Mutating a nanobody against ribosomal protein bS20

The target was small ribosomal subunit protein bS20 from Thermodesulfobacteriota: MAYHKSALKRARQSKERRMRNMSSKSMAKTAVKAVVAAVEENKAPEAGEALKKAVSVLQKIAGKKVIHRKKASRKISRLTRRVNKLDSAKAAPAA

The starting nanobody, numbered sequentially along its chain, was: QVQLQESGGGLVQAGGSLRLSCAASGNDLEYSSTGWYRQAPGKEREFVAAIRYLEPPDYADSVKGRFTISRDNAKNTVYLQMNSLKPEDTAVYYCASAGGAYWGQGTQVTVSS

The two are predicted to dock like this:
Amino acid sequence: MAYHKSALKRARQSKERRMRNMSSKSMAKTAVKAVVAAVEENKAPEAGEALKKAVSVLQKIAGKKVIHRKKASRKISRLTRRVNKLDSAKAAPAA
Amino acid sequence: QVQLQESGGGLVQAGGSLRLSCAASGNDLEYSSTGWYRQAPGKEREFVAAIRYLEPPDYADSVKGRFTISRDNAKNTVYLQMNSLKPEDTAVYYCASAGGAYWGQGTQVTVSS
Repeated sequence: MAYHKSALKRARQSKERRMRNMSSKSMAKTAVKAVVAAVEENKAPEAGEALKKAVSVLQKIAGKKVIHRKKASRKISRLTRRVNKLDSAKAAPAA
Repeated sequence: QVQLQESGGGLVQAGGSLRLSCAASGNDLEYSSTGWYRQAPGKEREFVAAIRYLEPPDYADSVKGRFTISRDNAKNTVYLQMNSLKPEDTAVYYCASAGGAYWGQGTQVTVSS
């Protein structure tokens, strides 16, 4: 009796963790795609706002240990570099 | 609507210092790039310095070691500290953010010998 109830509790908790992890990863994918889309459309203001949201989501799910902190940091760094390149800072703008 | 307001320009003697400010509204400067550009009479507008998210600041060679760009995220303001000013630094200084999508009106810096 006690073993059976404990095993059911563990199975339920494992399923709940898996569902939360899948939802968190889906939110992260959506936020990352928003950054990439704005970068590909060369929309610097929108890319900055999307980056702000993506950083928030990635840091949050890393804090929940859904992904490793090093993985979150690497994704943030890659997105940041892409957004920063939109500025084409090498040449002074004409106007 | 995004607006950038520059301040801190003026007249200063060579060797002196000034601090320029670029305050933004409608835009979060932390997660985008902000740069300073300058245009001297009869010359093309040129890059001075830029600050970006999570990357080291970038400077034109002519100002390295003399100018420092910084950002105060709480005030949504970018600064350009200009030390050891030279007459050739005389120009109108412009703040630009979000990849050049937004520009200030400029602030005059005049360095007399």

Every structure and outcome here reflects a model's prediction, and none was measured in a lab.

The first mutant, with p.Asp28Pro in CDR1 and p.Tyr53Thr in CDR2, was predicted to grip the target far less tightly than the starting design. Asp28 had formed a salt bridge with target Lys52, while Tyr53 had rested against target Val55 and Thr80. Proline has no charge and threonine has little reach, so either could have hurt. The model could not place this mutant reliably.

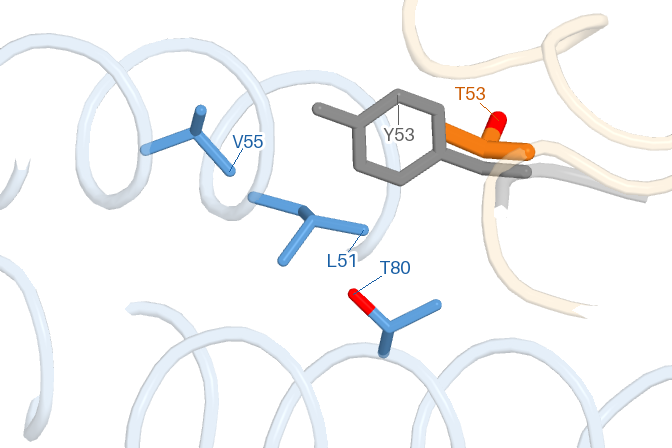
The p.Tyr53Thr mutation laid onto the earlier pose, with the old side chain in gray, the new one in orange and target Leu51, Val55 and Thr80 in blue. Each close-up shows one of several predicted models, with close polar atoms joined by dashes; the text counts only contacts that most of the models share.

What p.Ala98Ser and p.Ala101Tyr in CDR3 did to predicted binding was strengthen it. Both positions still touched target Pro45. Elsewhere, binder Arg52 gained a salt bridge to target Asp87 and binder Gly99 a backbone hydrogen bond to target Ser88, which may have outweighed Tyr53 leaving target Val55. This became the best design so far.

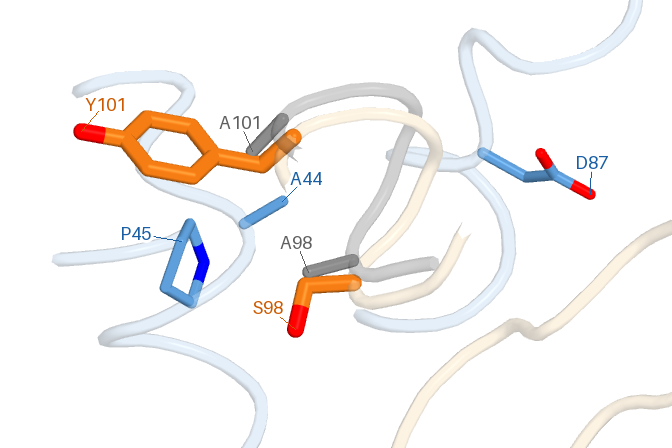
The p.Ala98Ser and p.Ala101Tyr mutations with target Ala44, Pro45 and Asp87.

Given p.Tyr53Met and p.Tyr101Thr, the model expected essentially unaltered binding. The flexible methionine kept the backbone hydrogen bond to target Asn84 and spread across Leu51, Thr80 and Val83, while binder Thr101 still met target Pro45. The new Arg52 and Gly99 bonds disappeared, however, perhaps offsetting the gains. Neither mutation was kept.

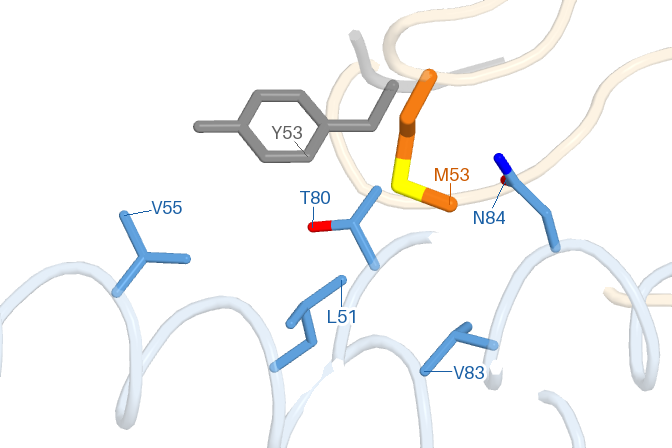
The p.Tyr53Met mutation with target Leu51, Val55, Thr80, Val83 and Asn84.

Predicted affinity after p.Asp28Phe and p.Tyr31Asn stood far below that of the best design so far. No dependable pose emerged. Phenylalanine could not replace the charge pairing with target Lys52, and the small, polar asparagine seemed a poor substitute for a ring that had covered target Lys52 and Val55.

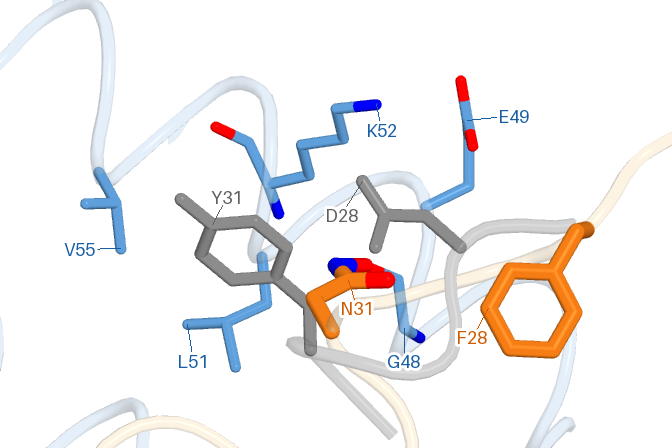
The p.Asp28Phe and p.Tyr31Asn mutations with target Gly48, Glu49, Leu51, Lys52 and Val55.

The binder bearing p.Glu30Arg and p.Ser33Arg in CDR1 was predicted to stick better than the best design so far, and replaced it. Position 30 had no lasting contact before or after, and position 33 traded a hydrogen bond with target Asp87 for a graze of Asn84. The pose shifted, with framework Tyr37 and Phe47 leaving target Ala89 and framework Arg45 reaching target Ala92. The arginines' own contacts did not explain the gain.

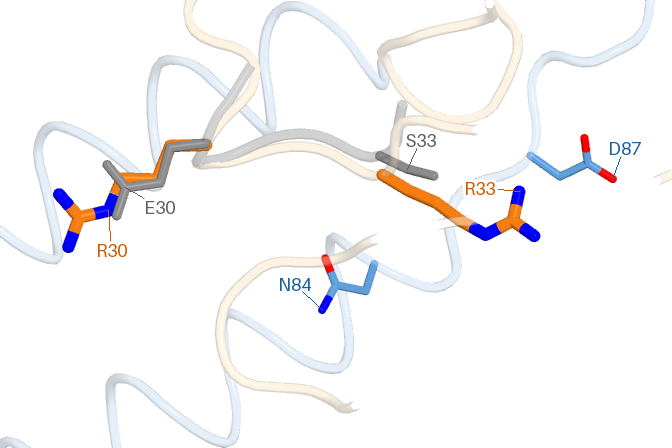
The p.Glu30Arg and p.Ser33Arg mutations with target Asn84 and Asp87.

For predicted binding, p.Asp28Asn with p.Leu54Ile was highly detrimental. The mutant had no trustworthy pose, although both swaps were conservative. Asparagine has aspartate's shape without its charge, again pointing to the salt bridge with target Lys52. Isoleucine's branching might also have disturbed the contact Leu54 had made with target Thr80.

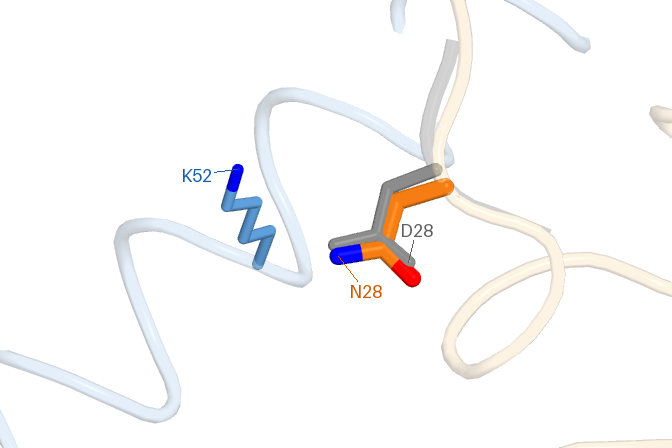
The p.Asp28Asn mutation with target Lys52.

The p.Tyr101Phe and p.Tyr102Arg form of the binder was expected to hold the target far more weakly. Both CDR3 tyrosines had lain against target Pro45, a contact that suits aromatic rings, and the model could no longer settle on a pose. Phenylalanine retained the ring, making the charged arginine the likelier cause.

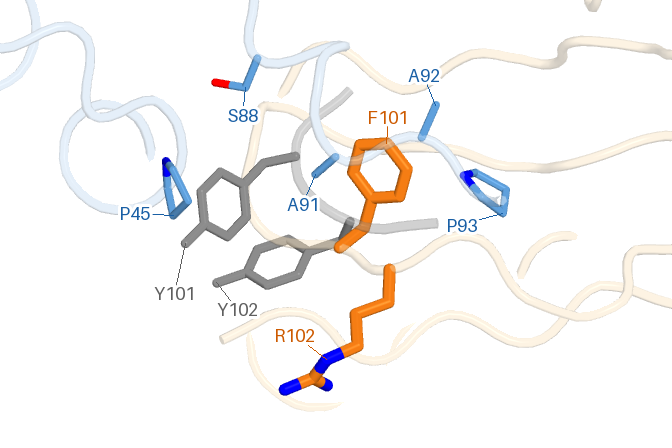
The p.Tyr101Phe and p.Tyr102Arg mutations laid onto the earlier pose, with target Pro45, Ser88, Ala91, Ala92 and Pro93.

What p.Glu55His and p.Tyr102Arg did to modelled binding was weaken it sharply. In CDR2, Glu55 had hydrogen bonded to target Asn84, which the histidine only brushed. Arg102 made no stable contact in place of the tyrosine's with target Pro45. Either loss could have mattered.

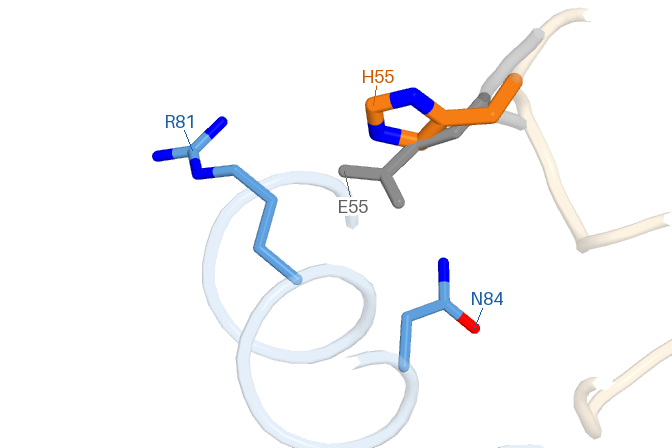
The p.Glu55His mutation with target Arg81 and Asn84.

Given p.Glu55Leu and p.Tyr102Met, the model expected greatly diminished binding. Leucine's side chain cannot hydrogen bond to target Asn84, and methionine, though hydrophobic, offers target Pro45 no flat ring. With the pose left uncertain, their effects could not be separated.

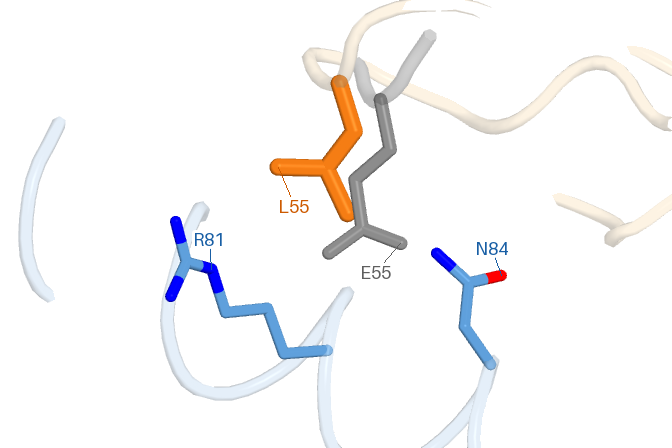
The p.Glu55Leu mutation with target Arg81 and Asn84.

Computed affinity after p.Ser98Glu and p.Gly100Arg fell below that of the best design so far. In a shifted pose, Glu98 kept the serine's contact with target Pro45 but not Ala44, and Arg100 merely skimmed target Ala91, Ala92 and Pro93. Framework Arg45 and Trp103 lost target Ala92. Long, charged side chains may have suited these nonpolar patches poorly.

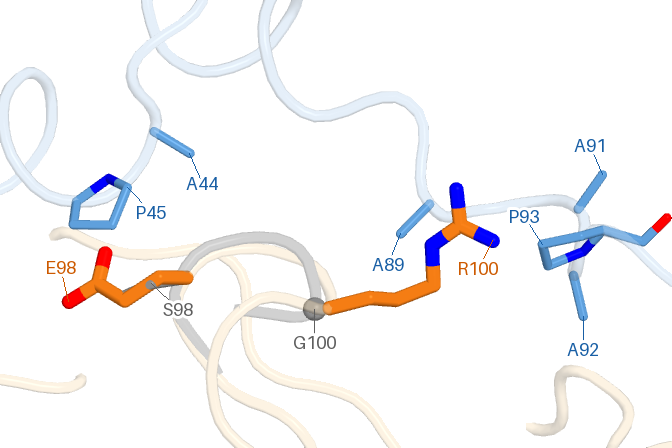
The p.Ser98Glu and p.Gly100Arg mutations, with the old binder laid onto the new pose, beside target Ala44, Pro45, Ala89, Ala91, Ala92 and Pro93.

The binder bearing p.Tyr31Thr and p.Tyr53Thr was predicted to stick far worse than the best design so far. It could not be placed with confidence. Tyr31 had covered target Lys52 and Val55, and Tyr53 had met target Thr80, surfaces that the threonines were probably too short to reach.

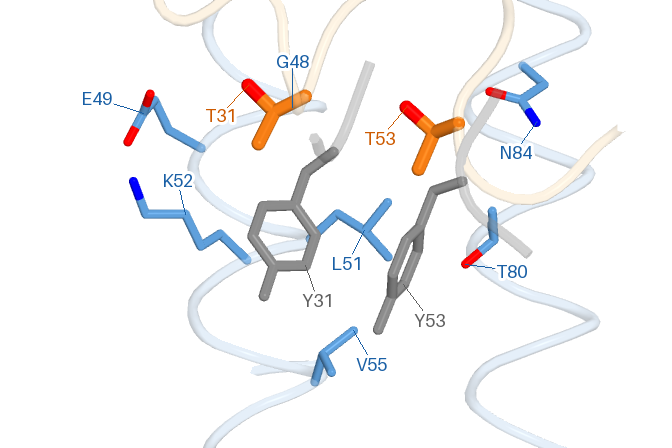
The p.Tyr31Thr and p.Tyr53Thr mutations with target Gly48, Glu49, Leu51, Lys52, Val55, Thr80 and Asn84.

For predicted binding, p.Asp58Glu with p.Gly100Trp was beneficial, and both were carried forward. Position 58 in CDR2 made no consistent contact either way. Where Gly100 had only grazed target Ser88 and Ala89, tryptophan settled against Ala89. That added nonpolar contact was the more plausible source of the gain, though binder Ser98 lost target Ala44.

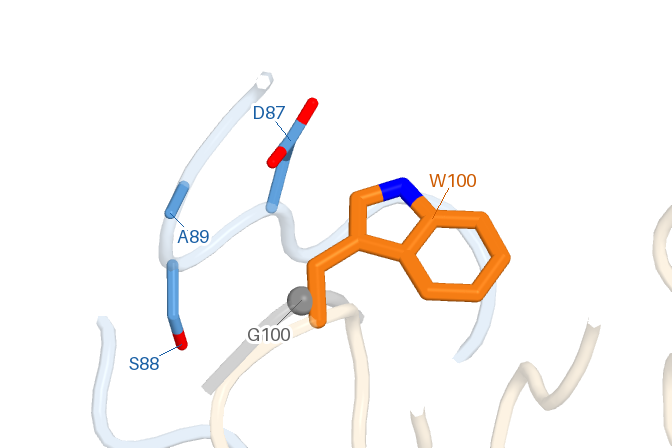
The p.Gly100Trp mutation with target Asp87, Ser88 and Ala89.

The p.Trp100Leu and p.Tyr101Ala form of the binder was predicted to grip more tightly, and became the best design so far. As the pose moved, Leu100 met target Ala91 instead of Ala89, and Ala101 kept Pro45 but gave up Ser88. Binder Gly99 lost its bond to target Ser88, but binder Arg33 now lay against target Asp87 and Ser88, with a backbone hydrogen bond to Asp87. A slimmer CDR3 may have allowed that fit.

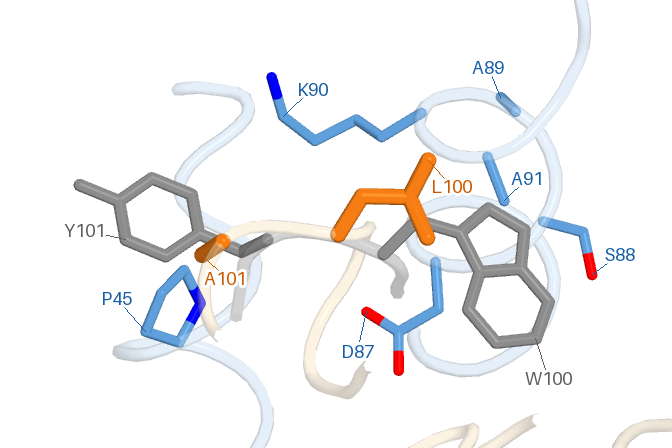
The p.Trp100Leu and p.Tyr101Ala mutations with target Pro45, Asp87, Ser88, Ala89, Lys90 and Ala91.

What p.Leu29Phe and p.Arg33Asn did to predicted binding was weaken it greatly. Asn33 hydrogen bonded to target Asn84 and Asp87, though it lost the arginine's contact with Ser88, and position 29 had no firm contact in either form. The contacts did not account for so large a drop. The lost positive charge or a CDR1 reshaped by phenylalanine might have.

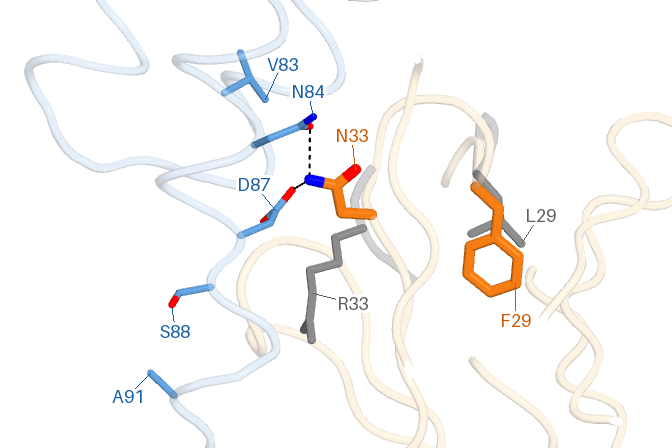
The p.Leu29Phe and p.Arg33Asn mutations with target Val83, Asn84, Asp87, Ser88 and Ala91.

Given p.Ser32His and p.Ala101Tyr, the model expected much the same binding. Ser32 in CDR1 had hardly touched the target, whereas histidine reached its Pro45, Gly48 and Glu49 and hydrogen bonded to Glu49. Tyr101 added target Ala44. The extra contacts brought no clear gain, and neither mutation was kept.

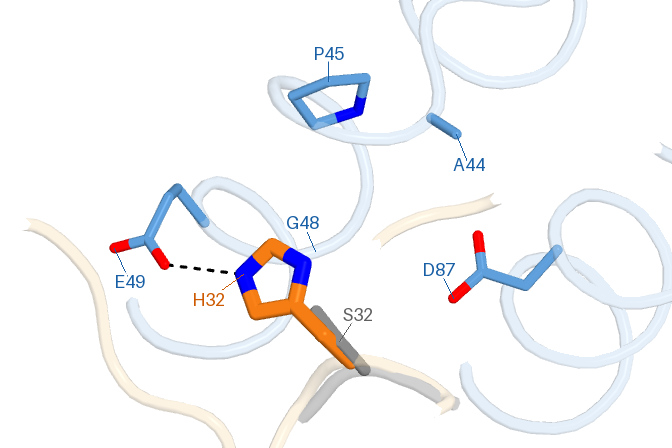
The p.Ser32His mutation with target Ala44, Pro45, Gly48, Glu49 and Asp87.

Predicted affinity after p.Ser32Asn and p.Tyr102Arg stood far below that of the best design so far. Asn32 touched the target only lightly, as serine had. Arg102 again lost target Pro45, and so did binder Ser98 and Ala101, while Leu100 left target Ala91. This suggested that Tyr102 had helped seat the whole CDR3.

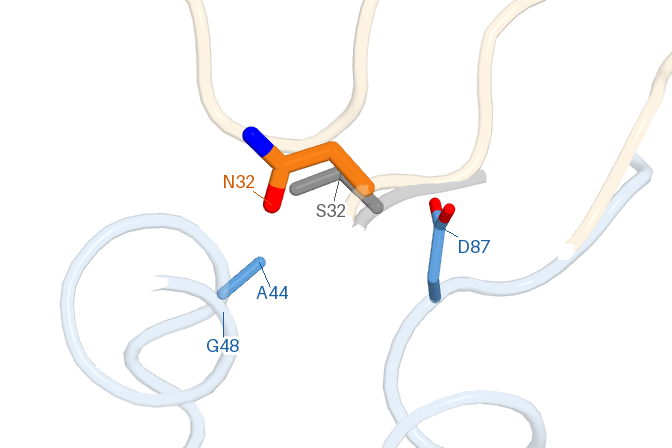
The p.Ser32Asn mutation with target Ala44, Gly48 and Asp87.

The best design overall carried p.Glu30Arg, p.Ser33Arg, p.Asp58Glu, p.Ala98Ser and p.Gly100Leu, with position 101 back at alanine. It had a confidently modelled interface and was predicted to bind far better than the start: QVQLQESGGGLVQAGGSLRLSCAASGNDLRYSRTGWYRQAPGKEREFVAAIRYLEPPEYADSVKGRFTISRDNAKNTVYLQMNSLKPEDTAVYYCASSGLAYWGQGTQVTVSS

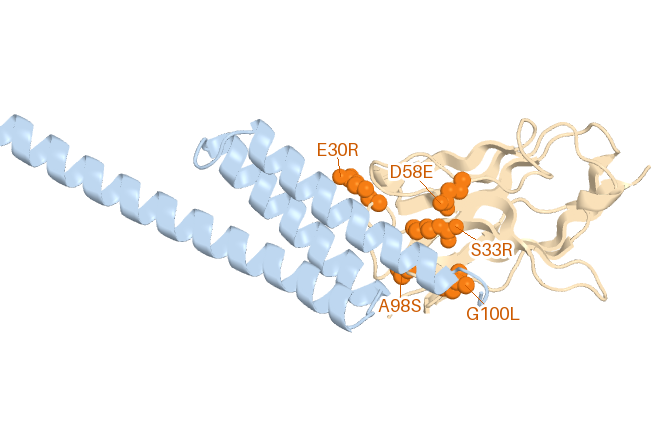
The final complex, with the target in pale blue, the binder in pale orange and the side chains that differ from the start as orange spheres.

Mutations always came in pairs, so any lesson about a single position remained an inference. The predictions favored an acidic side chain at binder position 28 for target Lys52, tyrosine at 31 over target Leu51, Lys52 and Val55, and tyrosine at 102 against target Pro45. They also favored a large, mostly nonpolar residue at 53 near target Thr80, either tyrosine or methionine, and glutamate at 55 to hydrogen bond with target Asn84. The best fit had arginine at 33 against target Asp87 and Ser88 and a hydrophobic residue at 100 facing the target's alanines, while position 101 accepted both small and large side chains.

The predictions argued against removing the charge at 28, shortening 31 or 53, replacing Tyr102, or putting long, charged residues at 98 and 100 together. Extra hydrogen bonds alone were no guarantee of better predicted binding.